# Reshaping a minibinder for a bacterial deaminase-reductase domain protein

The surface we set out to look at was a patchwork of helices, loops and strands, with aromatic and aliphatic side chains alongside charged ones. It belonged to a bacterial bifunctional deaminase-reductase domain protein, and a 63-residue, three-helix minibinder covered it. All the structures and binding effects here were computed, and none was measured.

The target sequence: MRKITLYMQSSVDGIVSDPDRWANISDEILEDALQMYDNIGTVVFGGRSYPSMAQYWTGAEQTSTSELERAFAKKINEIDKIVISRSPVKTAWKNSRCIQVADEDALFAAVQKLRSSKGGPISVEAGVKLWQLFLQNRLYDELWMLVHPAIAGNGQRLFDVEDGARLQFLASRSYENGVMGLRYALDRTGFI

The starting binder: SERAREIKRRMLEALRRLGGDVLTYQQPKALRSLRDDGDDPNAAAVLAALEAMADSDDEEDDS

In silico complex, binder last:
Amino acid sequence: MRKITLYMQSSVDGIVSDPDRWANISDEILEDALQMYDNIGTVVFGGRSYPSMAQYWTGAEQTSTSELERAFAKKINEIDKIVISRSPVKTAWKNSRCIQVADEDALFAAVQKLRSSKGGPISVEAGVKLWQLFLQNRLYDELWMLVHPAIAGNGQRLFDVEDGARLQFLASRSYENGVMGLRYALDRTGFI
Amino acid sequence: SERAREIKRRMLEALRRLGGDVLTYQQPKALRSLRDDGDDPNAAAVLAALEAMADSDDEEDDS
């Protein structure tokens, strides 16, 4: 079965909104992402972000002055992509397809079919709402979280769910700008 | 410059409108332009992408 990783960045206190208040930029993080993309088979987007991501990265491959950004653009433009949305989404971005889901039961069924399909690991790189639906429905094997060295105080919370989950520590990495990368596996045997 | 300051103001407004839907791969250019006062030649393209995304949310209603 294909491994699903949920990817997100947040402040120390779990805020995902207004990243200008808490997020640190680092070329080291982008270099890491470039290397991780060599081991990802499919990226999942939400319908709200997919069109702007398509426009940004297609343009960046041609016009970015950063060699590192152009290298990443080349990878994300070529990788297999799925957009999951309640509404139809035009999939003009290379190697994309849309899976339309009306509710959480349809989401669960579509993701289980994807897990059983041919392909490499799956990275969910969606906005917070779709990310939380994957989390709530236990539609993941791993979390990859970048925690930035700031307390935002208020804003939209990443973890706003009723049910808890136990996680098993897999790995961590510190970055030169004080960001911590944290990788956990979902512990399906220890849930309460 | 006046143009650069206006782009930064609009960029900040777009970030506020988008909340947690601003994705990791669009953030670095916006944040460099907002914080370092450096000359980012791609700032206008970054702004356009953010505003397009923010404006699309005004049309969606699944309440």

A script chose the mutations, making each variant from the best design so far, which I'll call the baseline.

## The helices and their footing

With L12W and L31F, predicted binding weakened. Both binder leucines had rested against target Asp20, and Leu31 also against target Ile25. The variant could not be placed reliably. The rings may have crowded this patch, though neither can be blamed alone.

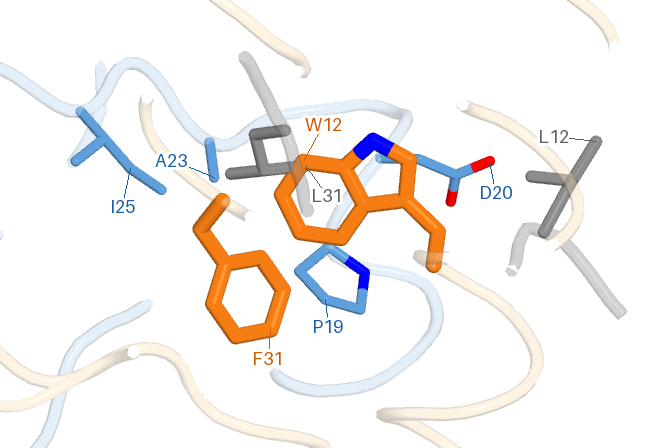
L31F and L12W near target Pro19, Asp20, Ala23 and Ile25, with old side chains gray, new ones orange and target residues blue. The close-ups each come from a single predicted structure, whose polar contacts are dashed; the text counts only contacts that most of the models share.

Next, consider A52R, which lowered the computed affinity relative to the baseline. Binder Ala52, in the third helix, had no stable contact to lose, and the arginine version found no convincing pose, so the contacts left this loss unexplained.

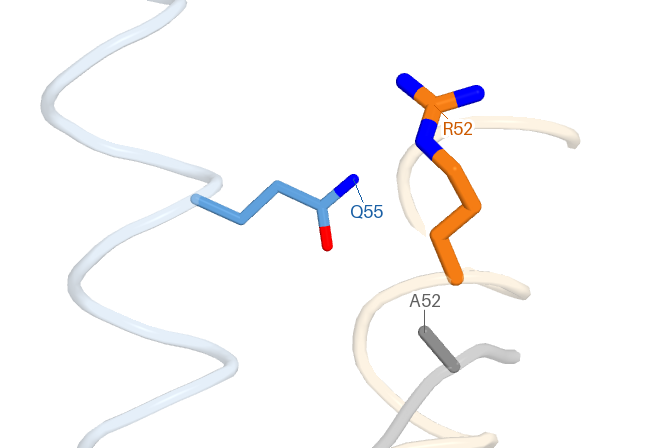
A52R beside target Gln55.

Compared with the baseline, the binder carrying L23S, Y25G, L31Y and R35N lost predicted affinity. Binder Leu23 had touched target Ser49, Met53 and Ala126, and binder Tyr25 had lain against target Tyr37, Trp57 and Phe72. Binder Leu31 and Arg35 had both met target Asp20, the arginine hydrogen-bonding to its backbone and that of target Ala23. No dependable pose emerged, and lost nonpolar packing was one of several plausible causes.

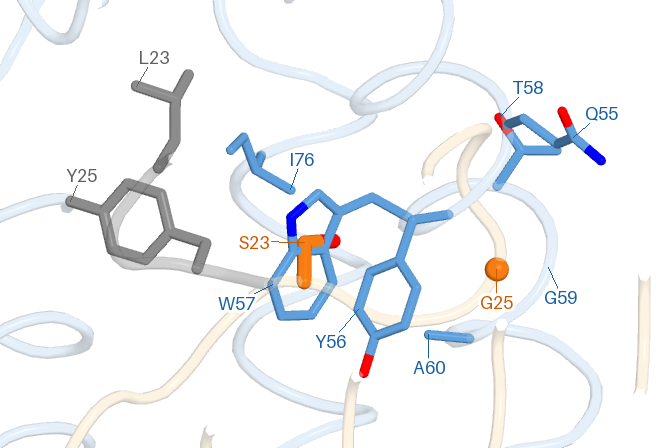
Y25G and L23S, overlaid on the earlier pose, near target Tyr56, Trp57 and Ile76.

## The tail and the helix flanks

For Y25I, N42Q, E59K and D62Y, the predicted change in binding was an increase, and this became the baseline. In the binder's tail, Asp62 had only grazed target Arg86. Tyr62 nestled against target Ile84, Ser85, Arg86, Val101, Leu130 and Leu133, with hydrogen bonds to the target backbone at Val101, Gly47 and Arg48. Tyrosine suits such a site, offering a ring for greasy walls and a hydroxyl for a polar partner.

Meanwhile, binder Ile25 kept the contacts with target Trp57 and Phe72, binder Gln42 hydrogen-bonded to target Ser64, and the backbone of binder Lys59 bonded to target Lys129. The tyrosine looked like the main contributor, but it was never tested alone.

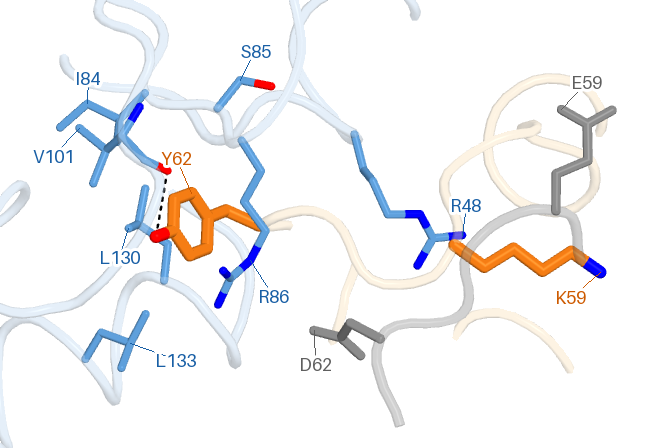
D62Y and E59K, with the old binder overlaid on the new pose, near target Arg48, Ile84, Arg86, Val101 and Leu130.

Incorporating G20W and R35W reduced the expected affinity and left the binder's placement uncertain. Binder Gly20 had used its backbone to bond with target Val128 and Gln156. Tryptophan may have been too bulky for that loop, or a poor substitute for the hydrogen bonds of binder Arg35.

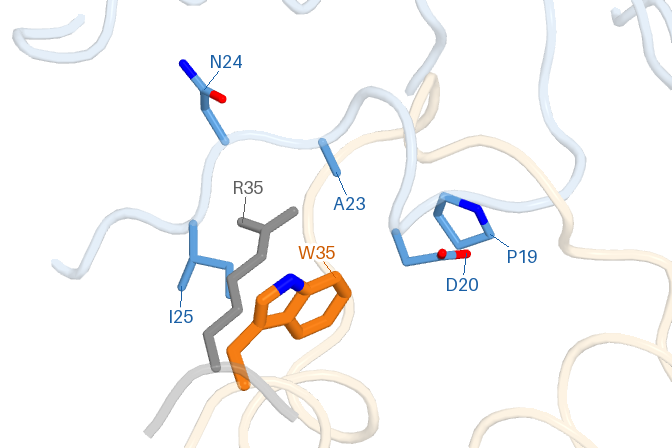
R35W, overlaid on the earlier pose, near target Asp20, Ala23 and Ile25.

With R32Y, S56Q, D58L and Y62H, modelled binding weakened sharply. Binder Arg32 had formed a salt bridge with target Asp27, while binder Ser56 and Asp58 had hydrogen-bonded to target Arg48 and Ser87, respectively. No clear pose remained. Histidine, smaller and more polar, perhaps filled the tyrosine's pocket poorly, although any of these mutations could have contributed.

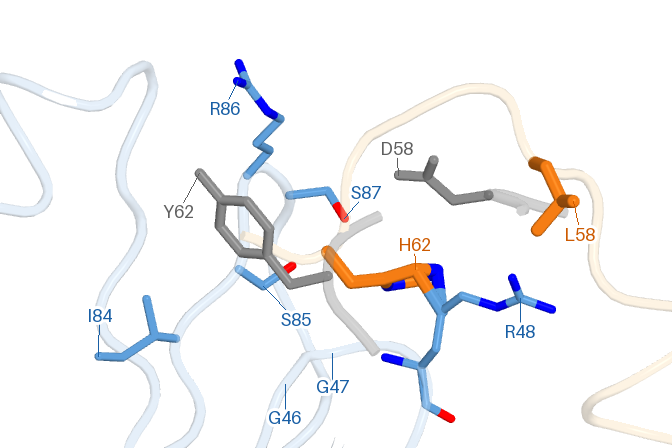
Y62H and D58L near target Gly47, Arg48, Ile84 and Ser87.

Now take V46L, which left predicted affinity about where it was. Either side chain on the binder's third helix leaned on target Tyr56, so the extra carbon apparently added little. The baseline kept valine.

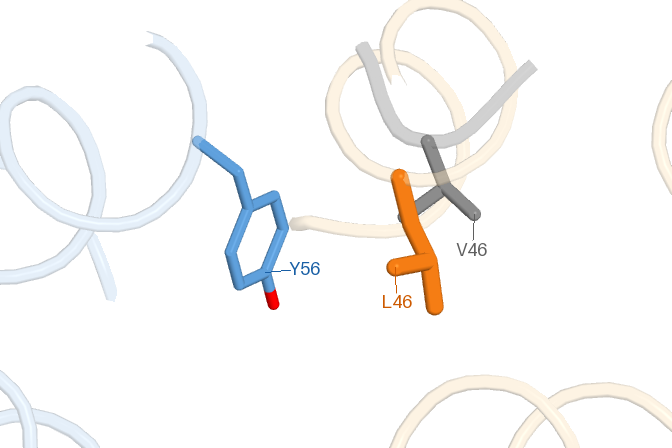
V46L beside target Tyr56.

Against the baseline, the binder carrying Q27I, R32L, K59Q and S63E showed essentially no change in computed affinity, and was set aside. Binder Ile27 lost the contact with target Pro19, and binder Leu32 still touched target Ile25 but gave up the salt bridge. Binder Gln59 lost the bond to target Lys129, and binder Glu63 dropped serine's bonds to target Ser49 and Gly127 through Lys129. New packing of binder Ala45 and Ala49 against target Tyr56 may have compensated, or the lost contacts may have been worth little.

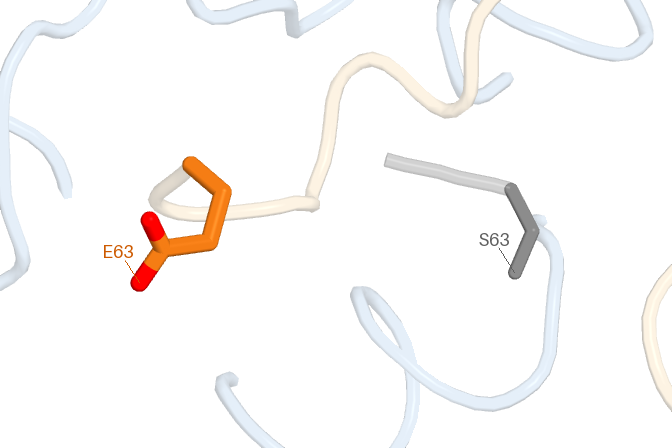
S63E, with the old binder overlaid on the new pose and no target residue near enough to draw.

## Around target Tyr56 and Ser87

For Q26F with A52L, the prediction was a large increase in binding, and both were carried forward. Binder Gln26 had hydrogen-bonded to target Ser52 and touched target Met53; phenylalanine gave up that bond and lay against target Met53 and Tyr56. Binder Leu52 reached target Pro51 and Ser52, where alanine had made no steady contact. This target helix seemed to reward nonpolar cover, though the credit could not be divided.

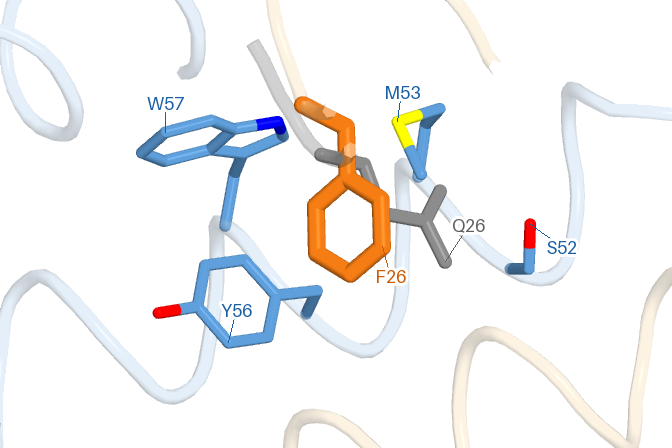
Q26F near target Ser52, Met53, Tyr56 and Trp57.

Introducing L12F and Q42A cut the predicted affinity steeply. Binder Phe12 pressed on target Asp20, which leucine had by then only brushed, and binder Ala42 lost glutamine's contact with target Ser64. Elsewhere, binder Gly20 lost its bond to target Val128, and binder Lys29 its packing with target Tyr56 and Glu69, suggesting that the binder had shifted in its seat.

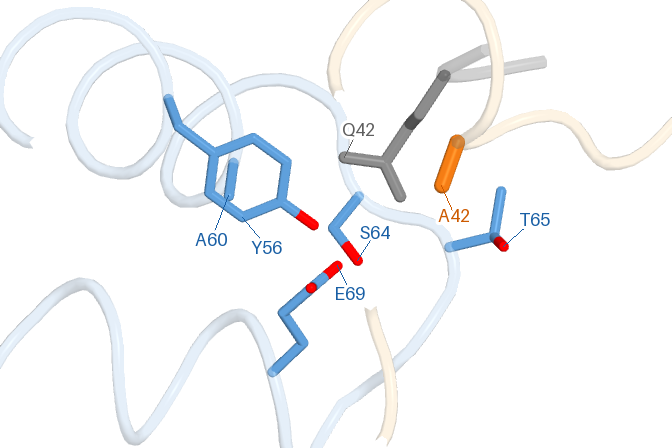
Q42A near target Tyr56, Ser64, Thr65 and Glu69.

With D58E, computed binding held steady. Both acids in the binder's tail hydrogen-bonded to target Ser87, so the site appeared to tolerate either length. Aspartate stayed.

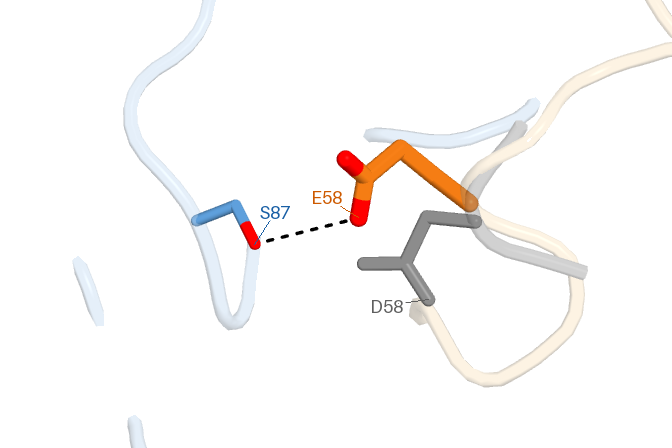
D58E beside target Ser87.

## Around target Pro19 to Ile25, and across the interface

Consider P28F, which raised the predicted affinity and joined the baseline. In the binder's second helix, Pro28 had scarcely reached target Ile25. Phenylalanine settled against target Gln9, Ile25, Ile29, Leu146 and His148, and binder Leu15 picked up target Pro19. This mutation stood alone, so the gain was its own, probably because the ring filled a largely nonpolar hollow.

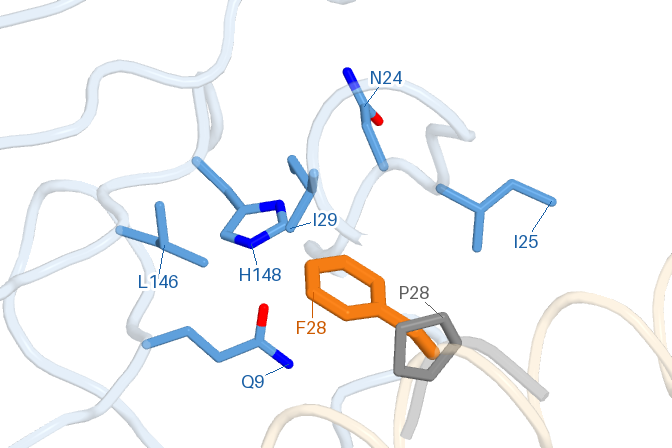
P28F among target Gln9, Ile25, Ile29, Leu146 and His148.

Beside that baseline, the binder carrying L15I showed no appreciable change in expected affinity. Both isomers, on the binder's first helix, touched target Pro19, and binder Lys29 lost a hydrogen bond to target Tyr56 at no evident cost. Leucine was retained.

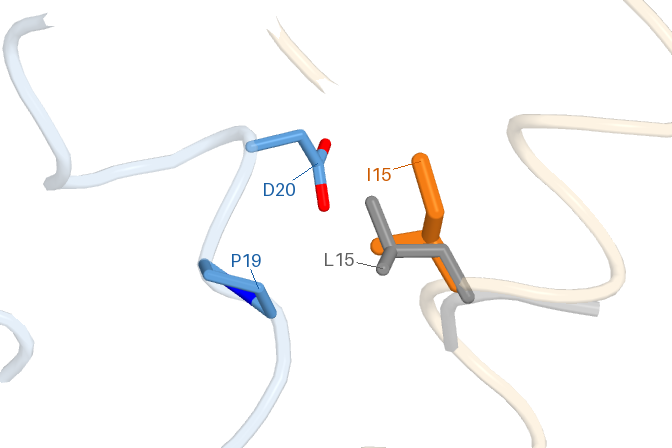
L15I near target Pro19 and Asp20.

For R35F, the computed change in binding was a large decrease. Phenylalanine rested on target Asp20, but could not donate the hydrogen bonds that binder Arg35 had made to the target backbone at Asp20 and Ala23. Some tail bonds to target Arg48 also vanished. I infer that this stretch of backbone needed a polar partner more than a nonpolar cover.

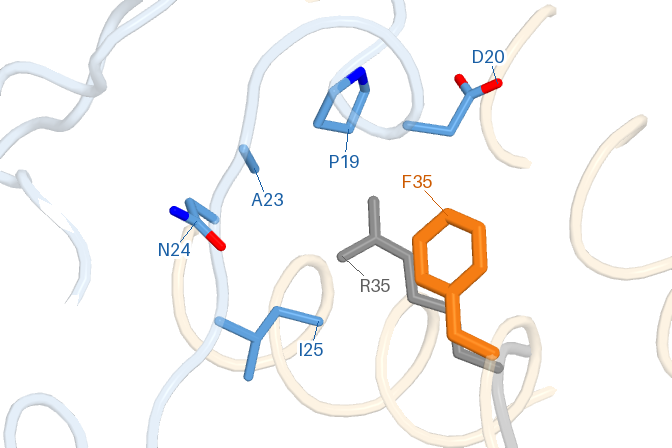
R35F near target Pro19, Asp20, Ala23 and Asn24.

Incorporating Q42N, L52R, M53I and K59P greatly reduced modelled affinity. Binder Asn42 traded target Thr63 and Ser64 for Gln55, Tyr56 and Gly59. Binder Arg52 lost leucine's packing on target Pro51, binder Ile53 lost a backbone bond to target Ser52, and binder Pro59 lost one to target Arg48. Arginine at binder position 52 had again accompanied a loss, though here its share was unclear.

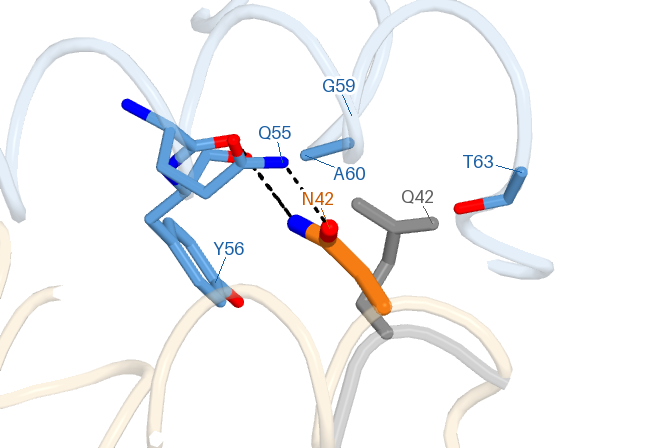
Q42N, with the old binder overlaid on the new pose, near target Gln55, Tyr56, Gly59 and Thr63.

With L15E, D21P, L23Y and R35V, predicted binding fell sharply, and no trustworthy pose was found. Binder Leu15 had covered target Pro19, binder Asp21 had paired with target Arg48, and binder Leu23 had sat among target Phe45, Ser49, Met53, Glu125 and Ala126. Losing binder Arg35 might have sufficed, so the other mutations could not be judged separately.

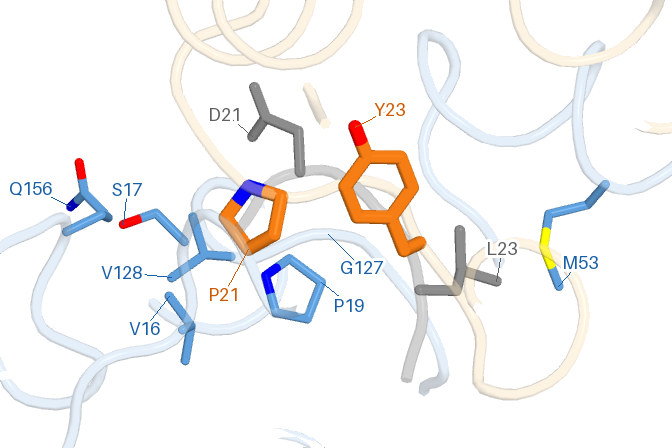
D21P and L23Y near target Val16, Pro19, Met53 and Val128.

## The whole interface

The best design was the P28F variant, which also carried Y25I, Q26F, N42Q, A52L, E59K and D62Y. It was predicted to bind far better than the start, with a confidently modelled interface.

Its sequence: SERAREIKRRMLEALRRLGGDVLTIFQFKALRSLRDDGDDPQAAAVLAALELMADSDDKEDYS

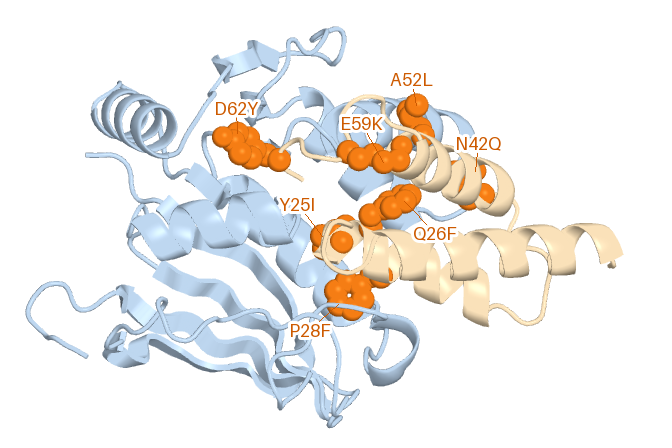
The final complex, with the target pale blue, the binder pale orange and side chains that differ from the start as orange spheres.

So what did this target want? The predictions favored aromatic rings where there was nonpolar surface to meet them: binder Phe28 against target Ile25, Ile29 and Leu146, binder Phe26 against target Met53 and Tyr56, and binder Tyr62 among target Ile84, Val101 and Leu130. Only Phe28 was tested alone. They also favored keeping binder Arg35 as a hydrogen-bond donor to the target backbone. The preferred design supported these with aliphatic residues at binder positions 23, 25, 31 and 52, glycine at 20, an acid at 21 and glutamine at 42.

Conservative swaps at binder positions 15, 46 and 58 made little predicted difference. The predictions argued against replacing binder Arg35 or putting arginine at 52 and, less directly, against histidine at 62 or bulky rings at 12, 20, 23 and 31.